The target is a halobacterial output domain-containing protein from Halomicroarcula, or possibly one domain of it. The site spans a helical stretch and neighbouring strands, with hydrophobic side chains bordered by charged ones. The binder is a nanobody.

Target sequence: MRHANTLEFAPETTPTVSERVIHTIADRDGISPLDISPPLFDAVDPDALDRLCGDSDVTVAFEFAGYRVTVRDGSRVELTPLDAAGD

Starting nanobody: QVQLQESGGGSVQAGGSLKLSCAASGRTFDIYDMGWFRQAPGQDREFVATIIAGKLEVYADSVKGRFTISRDNAKNTGYLQMNSLKPEDTAVYYCAADHGLAFGNSDEYEYWGQGTQVTVSS

The two are predicted to dock like this:
């Protein structure tokens, strides 16, 4: 029996940080990633985001889509609603 | 040319707060990435935080959650809000600026201030 997936067709374990941010927000808001507005590029340079999170032991933060987005450990995305800075 | 001048340093007890300012003079401050570095006696200069394009904040792990970098382009001024200060935060703090791509690498920053002393007592 031949498997239809001899090629790893779904390498979901290697999304970019930019992709992780988009999907984390979409999951939290219960919407399609395509419905997030404005696009990520309007808030930050996605290439810079991906490079910073891959190259150093730092925490990155920015505002996007109603959240303060924090990325740690090169891939761990955390979302805080912008109106909840004090809890 | 860009000239940077830090202010807001001083002495504070552990657990306290300080806000540093970095005033820039020059026409094109809003196109510069701005960062903060620090150097304690006998130590190498250490990256603290940078803000890229006025939007993307990057923090060293040693200060995350305690320090906040910001920028006011109308005033040509960057800020470092330092909360929950610890004795190990004692250092001379330097403001630095570059045209991008420095990403916290001190060798790539083109302009530097003269530094402001922060001392945190236990």
């Amino acid at each position: 029996m031949r498997h239809a997936n001899t090629l790893e067709f779904a390498p979901e374990t290697t999304p970019t940080v930019s992709e992780r941010v988009i999907h984390t927000i979409a999951d939290r808001d219960g919407i399609s990633p395509l419905d997030i507005s404005p696009p990520l590029f309007d808030a930050v340079d996605p290439d810079a985001l991906d490079r910073l999170c891959g190259d150093s032991d730092v925490t990155v933060a920015f505002e996007f889509a109603g959240y303060r987005v924090t990325v740690r450990d090169g891939s761990r995305v955390e979302l805080t609603p912008l109106d909840a800075a004090g809890d | 040319q860009v000239q940077l001048q830090e202010s807001g340093g001083g002495s504070v007890q552990a657990g306290g707060s300080l806000k540093l300012s970095c005033a820039a003079s020059g026409r094109t401050f809003d196109i510069y990435d701005m960062g903060w570095f620090r150097q304690a006696p006998g130590q190498d200069r250490e990256f603290v935080a940078t803000i890229i394009a006025g939007k993307l904040e990057v923090y060293a792990d040693s200060v995350k959650g305690r320090f906040t970098i910001s920028r006011d382009n109308a005033k040509n001024t960057g800020y470092l809000q330092m909360n929950s200060l610890k004795p190990e935060d004692t250092a001379v703090y330097y403001c630095a600026a570059d045209h991008g791509l420095a990403f916290g690498n001190s060798d790539e920053y083109e302009y530097w201030g003269q530094g402001t002393q922060v001392t945190v007592s236990s």

Numbering is sequential along each chain rather than following an antibody scheme. All structures and binding outcomes here are computed; none has been measured.

The binder's CDR2 starts out paired with a target strand, through backbone hydrogen bonds from E57 to the target's A61 and from Y59 to its T59. In CDR3, F103 rests on the target's A48, R51 and L52. Each step edits the current lead, initially this starting design, and is compared with it.

## Step 1: Three CDR2 positions

G54S, K55G and V58I would impair recognition of the target. True? True, predicted recognition falls sharply. Binder K55 loses the side chain that touched the target's A43, and binder V58 grows where it meets the target's L52, V58 and V60. The variant has no reliable pose, so the cause stays open.

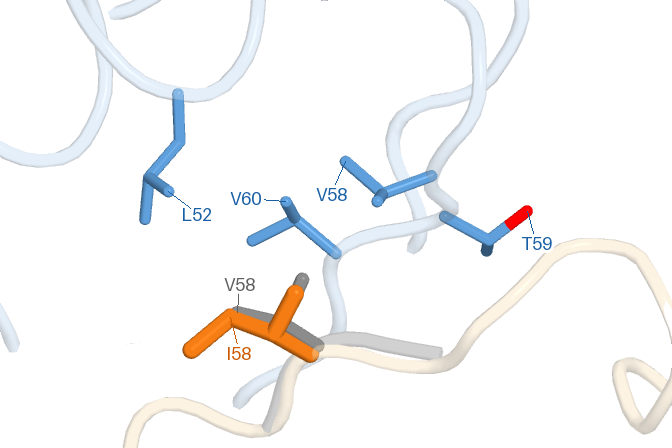
V58I near target L52, V58, T59 and V60, with the old side chain gray, the new one orange and target residues blue. In every panel, a dashed line is a polar contact in that particular model; only those that persist from model to model count as bonds in the text.

## Step 2: Smaller side chains

Do I52S, K55V and L56V compromise recognition? Yes, the prediction is worse. Binder L56 reaches the target's V44, L49, L52, V60 and F62, whereas valine reaches only V44 and F62. The hydrogen bond from binder K55 to the target's D42 backbone also goes. Either loss could matter.

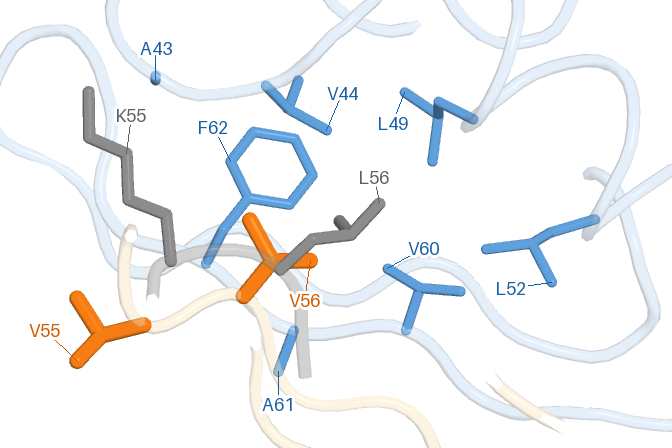
L56V and K55V near target A43, V44, V60 and F62.

## Step 3: Positions 56 and 59

How would you describe the impact of L56M and Y59D on binding? Positive, by prediction. Flexible methionine suits the hydrophobic pocket, trading the target's L52 for A48 while keeping the other contacts. Binder D59 retains the backbone bond to the target's T59. Neither edit is isolated, and both enter the current lead.

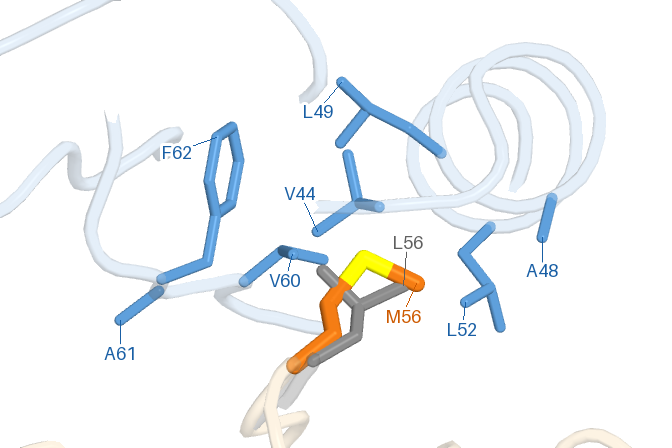
L56M among target V44, A48, L49, L52, V60 and F62.

## Step 4: CDR2 and CDR3

Do G54K, M56V and G104I leave binding unchanged? No, predicted binding drops steeply. Binder V56 again touches only the target's V44 and F62, and binder K54 finds no stable partner. Binder I104 meets the target's D55, an unpromising match of hydrocarbon and charge.

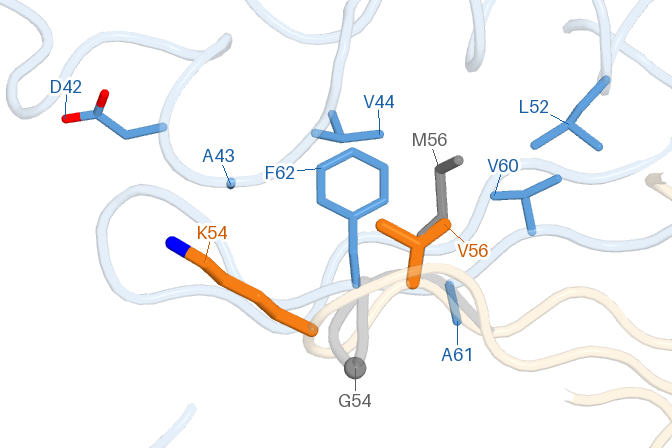
M56V and G54K near target D42, A43, V44 and F62.

## Step 5: Along the strand

Would M56L, V58I, D59E and L101Q impair recognition? Yes, severely in the prediction. No dependable pose emerges. Leucine at binder position 56 was accommodated at the start, so suspicion leans toward the other edits, including V58I, shared with step 1.

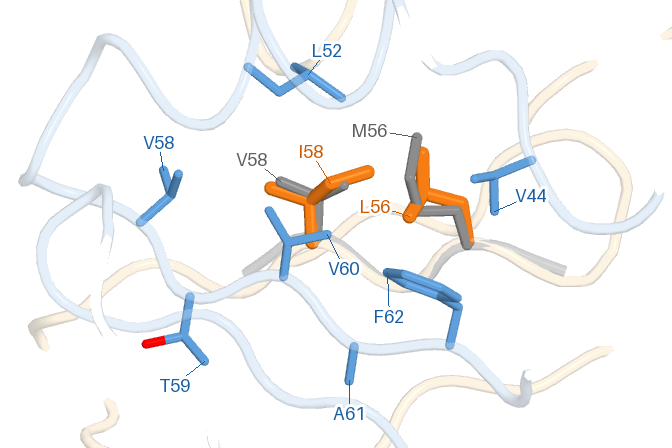
M56L and V58I near target V44, L52, V58, V60 and F62.

## Step 6: Four CDR2 edits

Do K55A, M56V, V58I and D59Y compromise recognition? Yes, modelled recognition is far poorer. Binder position 55 loses its bond to the target's D42, and position 56 reaches less of the pocket. Binder I58 touches the same residues as valine did, so its extra bulk brings no new partner.

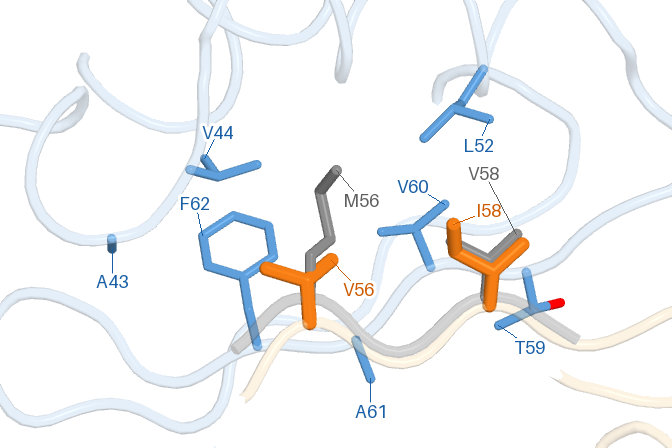
M56V and V58I near target V44, L52, V60 and F62.

## Step 7: Three CDR3 positions

What impact do F103Y, G104I and D107E have on binding? A positive one is expected. Binder Y103 keeps only the target's A48, but I104 now covers the target's L52, a good hydrophobic match that glycine cannot supply. Binder E107 makes no lasting contact. The gain belongs to the set, and all three carry forward.

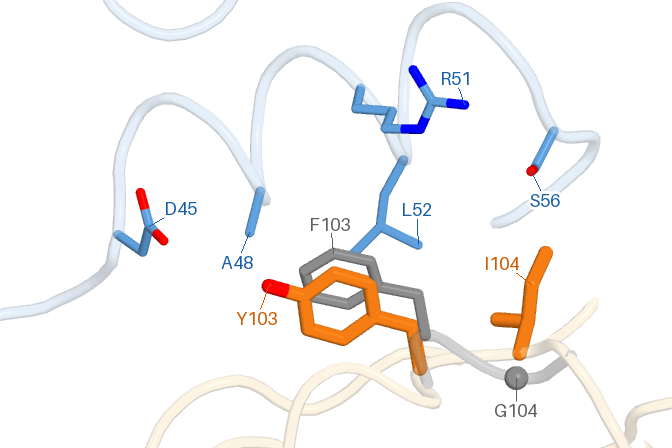
F103Y and G104I near target A48, R51 and L52.

## Step 8: Positions 54 and 56

Do G54K and M56V leave binding unchanged? No, computed binding goes down. Binder V56 gives up the target's L49 and V60, while binder K54 adds no stable contact in return.

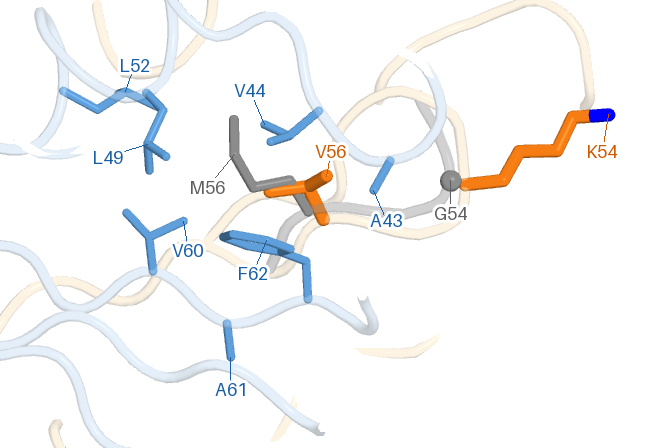
M56V and G54K near target V44, L49, V60 and F62.

## Step 9: Two charges and a ring

K55V, E57Q and Y103M would impair recognition. True? True, according to the prediction. Binder Q57 keeps its backbone pairing, but the salt bridge to the target's R68 becomes a neutral hydrogen bond. Binder V55 loses the bond to the target's D42, and M103 leaves the target's A48. New contacts from binder I52 and M56 to the target's L52 apparently cannot compensate.

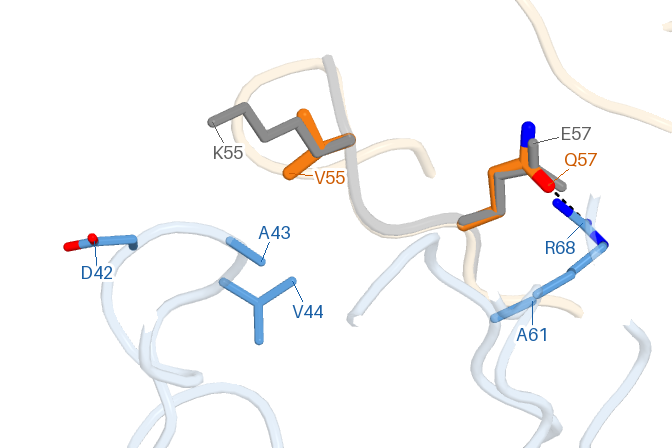
E57Q and K55V near target D42, A61 and R68.

## Step 10: Positions 31 and 54

Do I31L and G54K compromise recognition? Yes, predicted recognition suffers greatly. Neither binder position holds a steady contact before or after. Binder K64 approaches the target's like-charged R72, but the contacts hardly explain so large a fall.

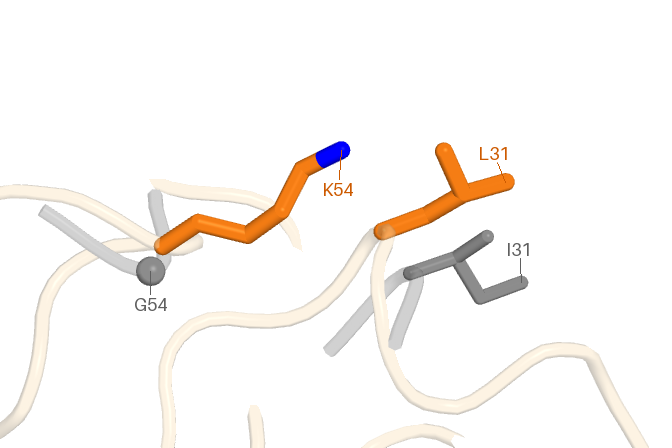
I31L and G54K, with no target residue close enough to be drawn.

## Step 11: Arginine and two leucines

How do M56R, Y103L and I104L affect binding? Very negatively, the modelling suggests. No trustworthy pose is found. Placing charged arginine among the target's V44, L49, V60 and F62 is probably costly, though both CDR3 contacts are edited too.

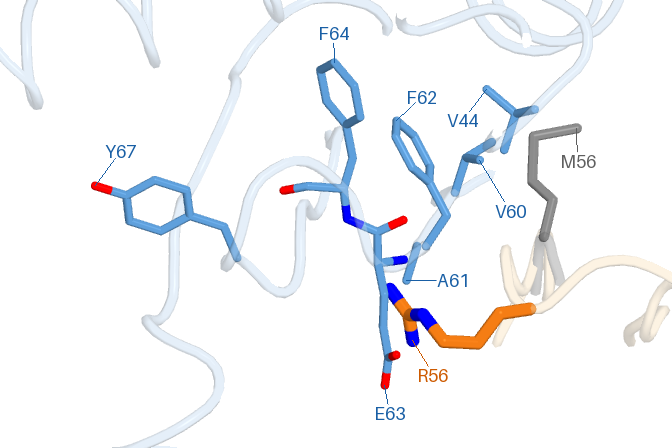
M56R, laid onto the earlier design's pose, near target V44, V60, F62 and F64.

## Step 12: Strand and loop

Do E57D, V58T, Y103K and I104L leave binding unchanged? No, expected binding falls sharply, and the pose is uncertain. The shorter aspartate may struggle to reach the target's R68, while threonine and lysine bring polarity to hydrophobic contacts. Their separate effects are unknown.

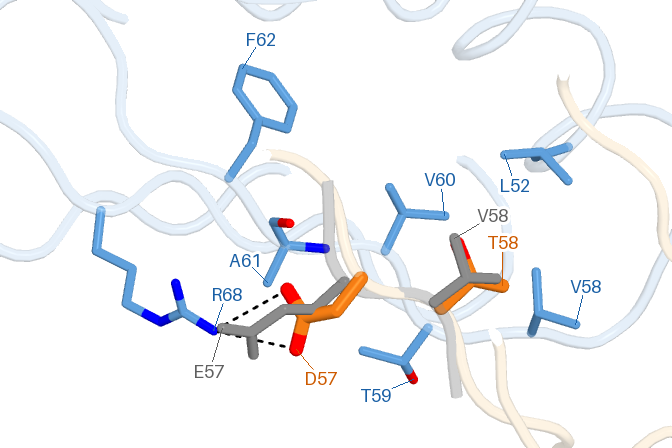
E57D and V58T near target V58, V60, A61 and R68.

## Step 13: Positions 56 and 101

Would M56V and L101D impair recognition? No, predicted recognition holds about steady. Binder V56 touches only the target's V44 and F62, D101 has no stable partner, and binder K55 gains contact with the target's A43. Valine can evidently be tolerated, so it may not account for the earlier losses. The current lead stays.

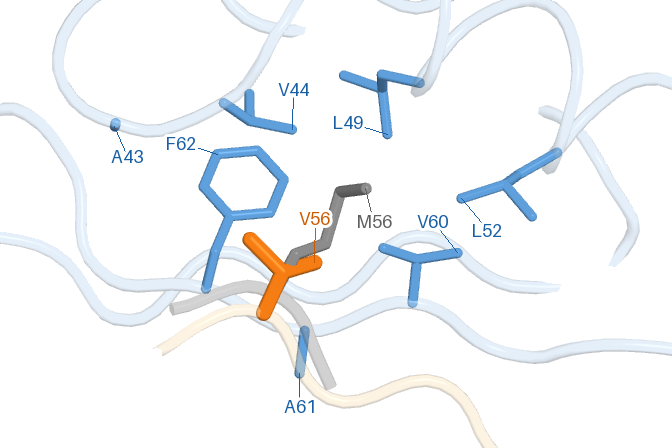
M56V near target V44, L49, V60 and F62.

## Step 14: Positions 30 and 54

Do D30S and G54K compromise recognition? Yes, heavily in the prediction. Yet binder K54 gains a hydrogen bond to the target's F41 backbone and rests on its A43, while binder position 30 remains out of contact. These contacts do not explain the loss.

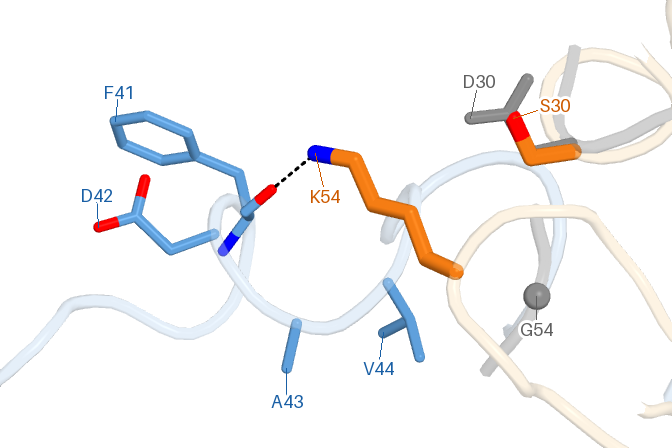
G54K and D30S, with the old binder laid onto the new pose, and target F41, D42, A43 and V44.

## Step 15: Across both loops

How would you describe the impact of I52T, G54K, M56V and N105K? Positive for predicted binding. Binder T52 makes no lasting contact, K54 grazes the target's F41, D42 and A43, and V56 holds the target's V44 and F62. Binder K105 sits near the target's like-charged R51.

The contacts offer no clear reason for the gain. G54K and M56V fared worse in step 8, so adding I52T and N105K makes the difference, although neither is tested alone. All four enter the current lead.

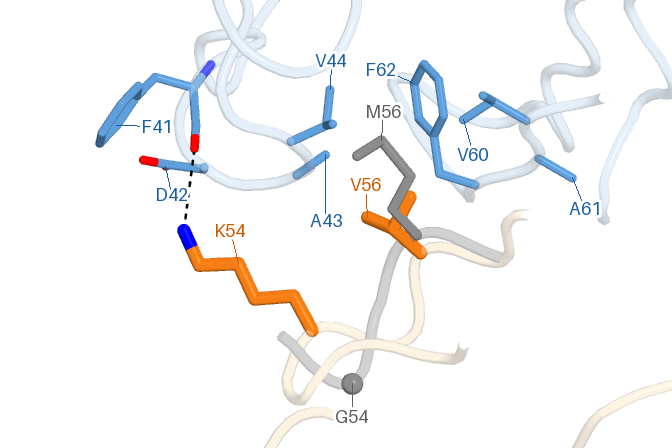
M56V and G54K near target F41, D42, A43, V44 and F62.

## Step 16: Two small hydroxyls

Do E57S and Y103T leave binding unchanged? No, modelled binding declines. Binder S57 keeps its backbone bond but loses the salt bridge to the target's R68. Binder T103 only brushes the target's L52, and I104 slips off it. A new backbone hydrogen bond from binder A102 to the target's R51 seems insufficient.

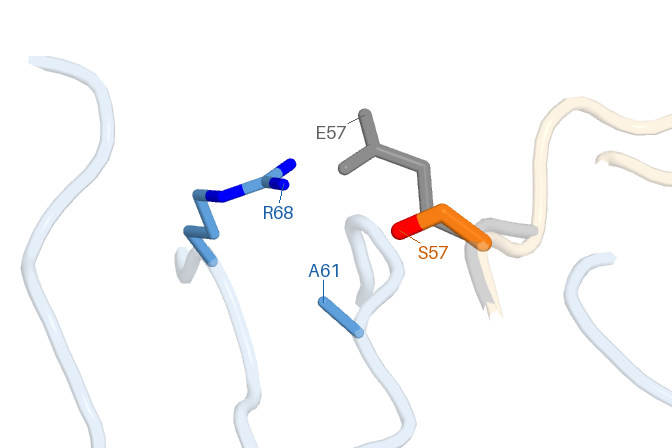
E57S near target A61 and R68.

## Step 17: Two threonines

V58T and D59T would impair recognition. True? True, the predicted loss is large. Both binder positions keep their contacts, but T58 brings a hydroxyl against the target's hydrophobic V58 and V60. Binder Y103 and I104 also lose their hold on the target's helix, suggesting that strand edits can unsettle CDR3.

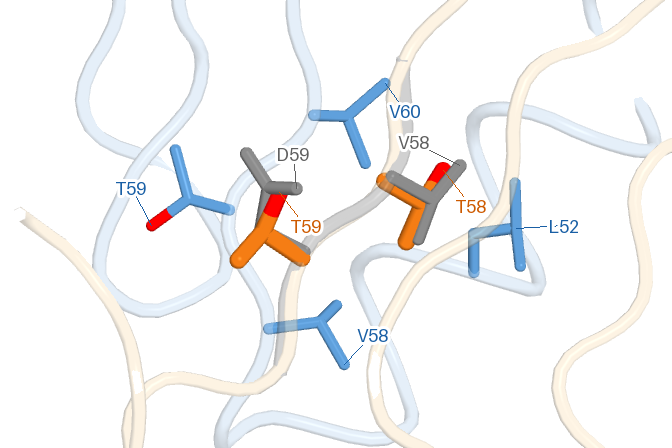
V58T and D59T near target L52, V58, T59 and V60.

## Step 18: Positions 59 and 104

Do D59S and I104F compromise recognition? Yes, computed recognition weakens. Binder S59 still bonds to the target's T59, and F104 still touches the target's L52. With the partners unchanged, the reason is unclear.

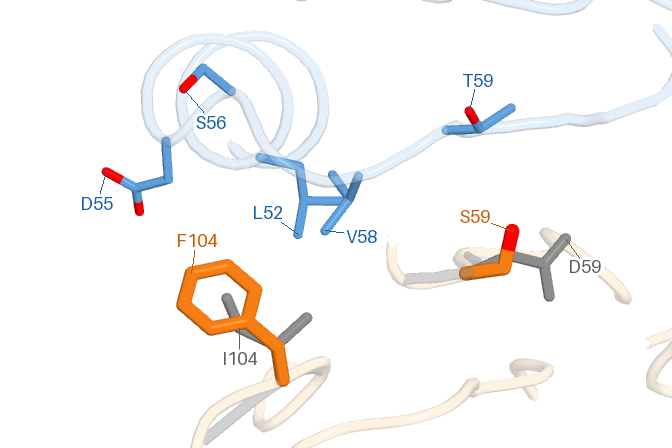
D59S and I104F near target L52, D55 and T59.

## Step 19: Two aromatics

What impact do K54Y and D59W have on binding? A negative one is predicted. Binder Y54 loses lysine's light contacts with the target's F41, D42 and A43. Binder W59 keeps the backbone bond and adds packing against the target's T59 and A61, but that extra contact brings no net gain for the pair.

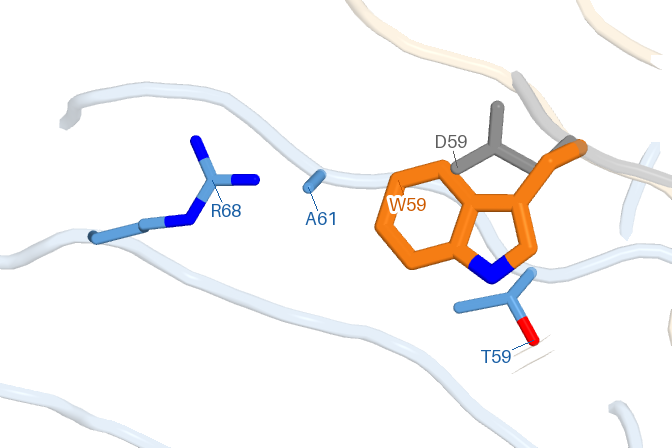
D59W near target T59, A61 and R68.

## What the predictions favor

The best design comes from step 15. It has a confidently modelled interface and is predicted to bind far better than the start, carrying I52T, G54K, L56V, Y59D, F103Y, G104I, N105K and D107E.

Final nanobody: QVQLQESGGGSVQAGGSLKLSCAASGRTFDIYDMGWFRQAPGQDREFVATITAKKVEVDADSVKGRFTISRDNAKNTGYLQMNSLKPEDTAVYYCAADHGLAYIKSEEYEYWGQGTQVTVSS

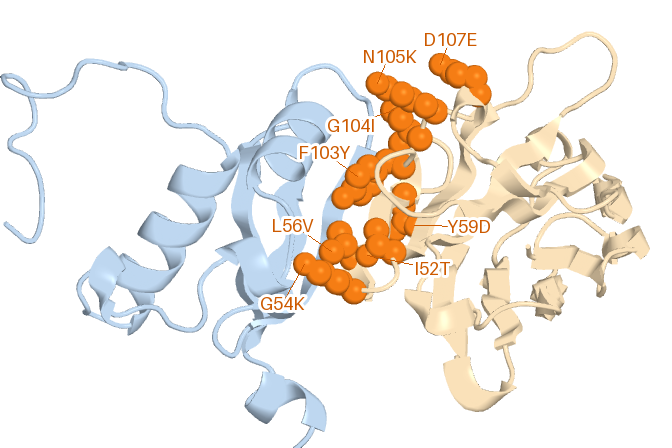
The final complex, with the target pale blue, the binder pale orange and side chains that differ from the start as orange spheres.

The predictions favor a CDR2 strand whose positions 57 and 59 pair with the backbone of the target's A61 and T59. Glutamate at binder 57 adds a salt bridge to the target's R68. Aspartate is favored at binder 59, although the backbone bond survives other side chains. Binder 56 suits an uncharged hydrophobic residue, such as methionine or valine depending on context, against the target's V44 and F62. Binder 58 favors valine against the target's V58 and V60.

In CDR3, the favored pair is Y103 and I104, covering the target's A48 and L52. The framework contributes too: binder F47 touches the target's V58, and binder D61 hydrogen-bonds to its D57 and T59 despite nearby negative charges.

Edits to avoid in the binder are arginine at 56, isoleucine or threonine at 58, and replacement of K55, E57 or Y103. Every variant containing one fares worse in the predictions, though always alongside other edits. Lysine at 54 calls for caution, since it is part of an improvement only when combined with T52, V56 and K105.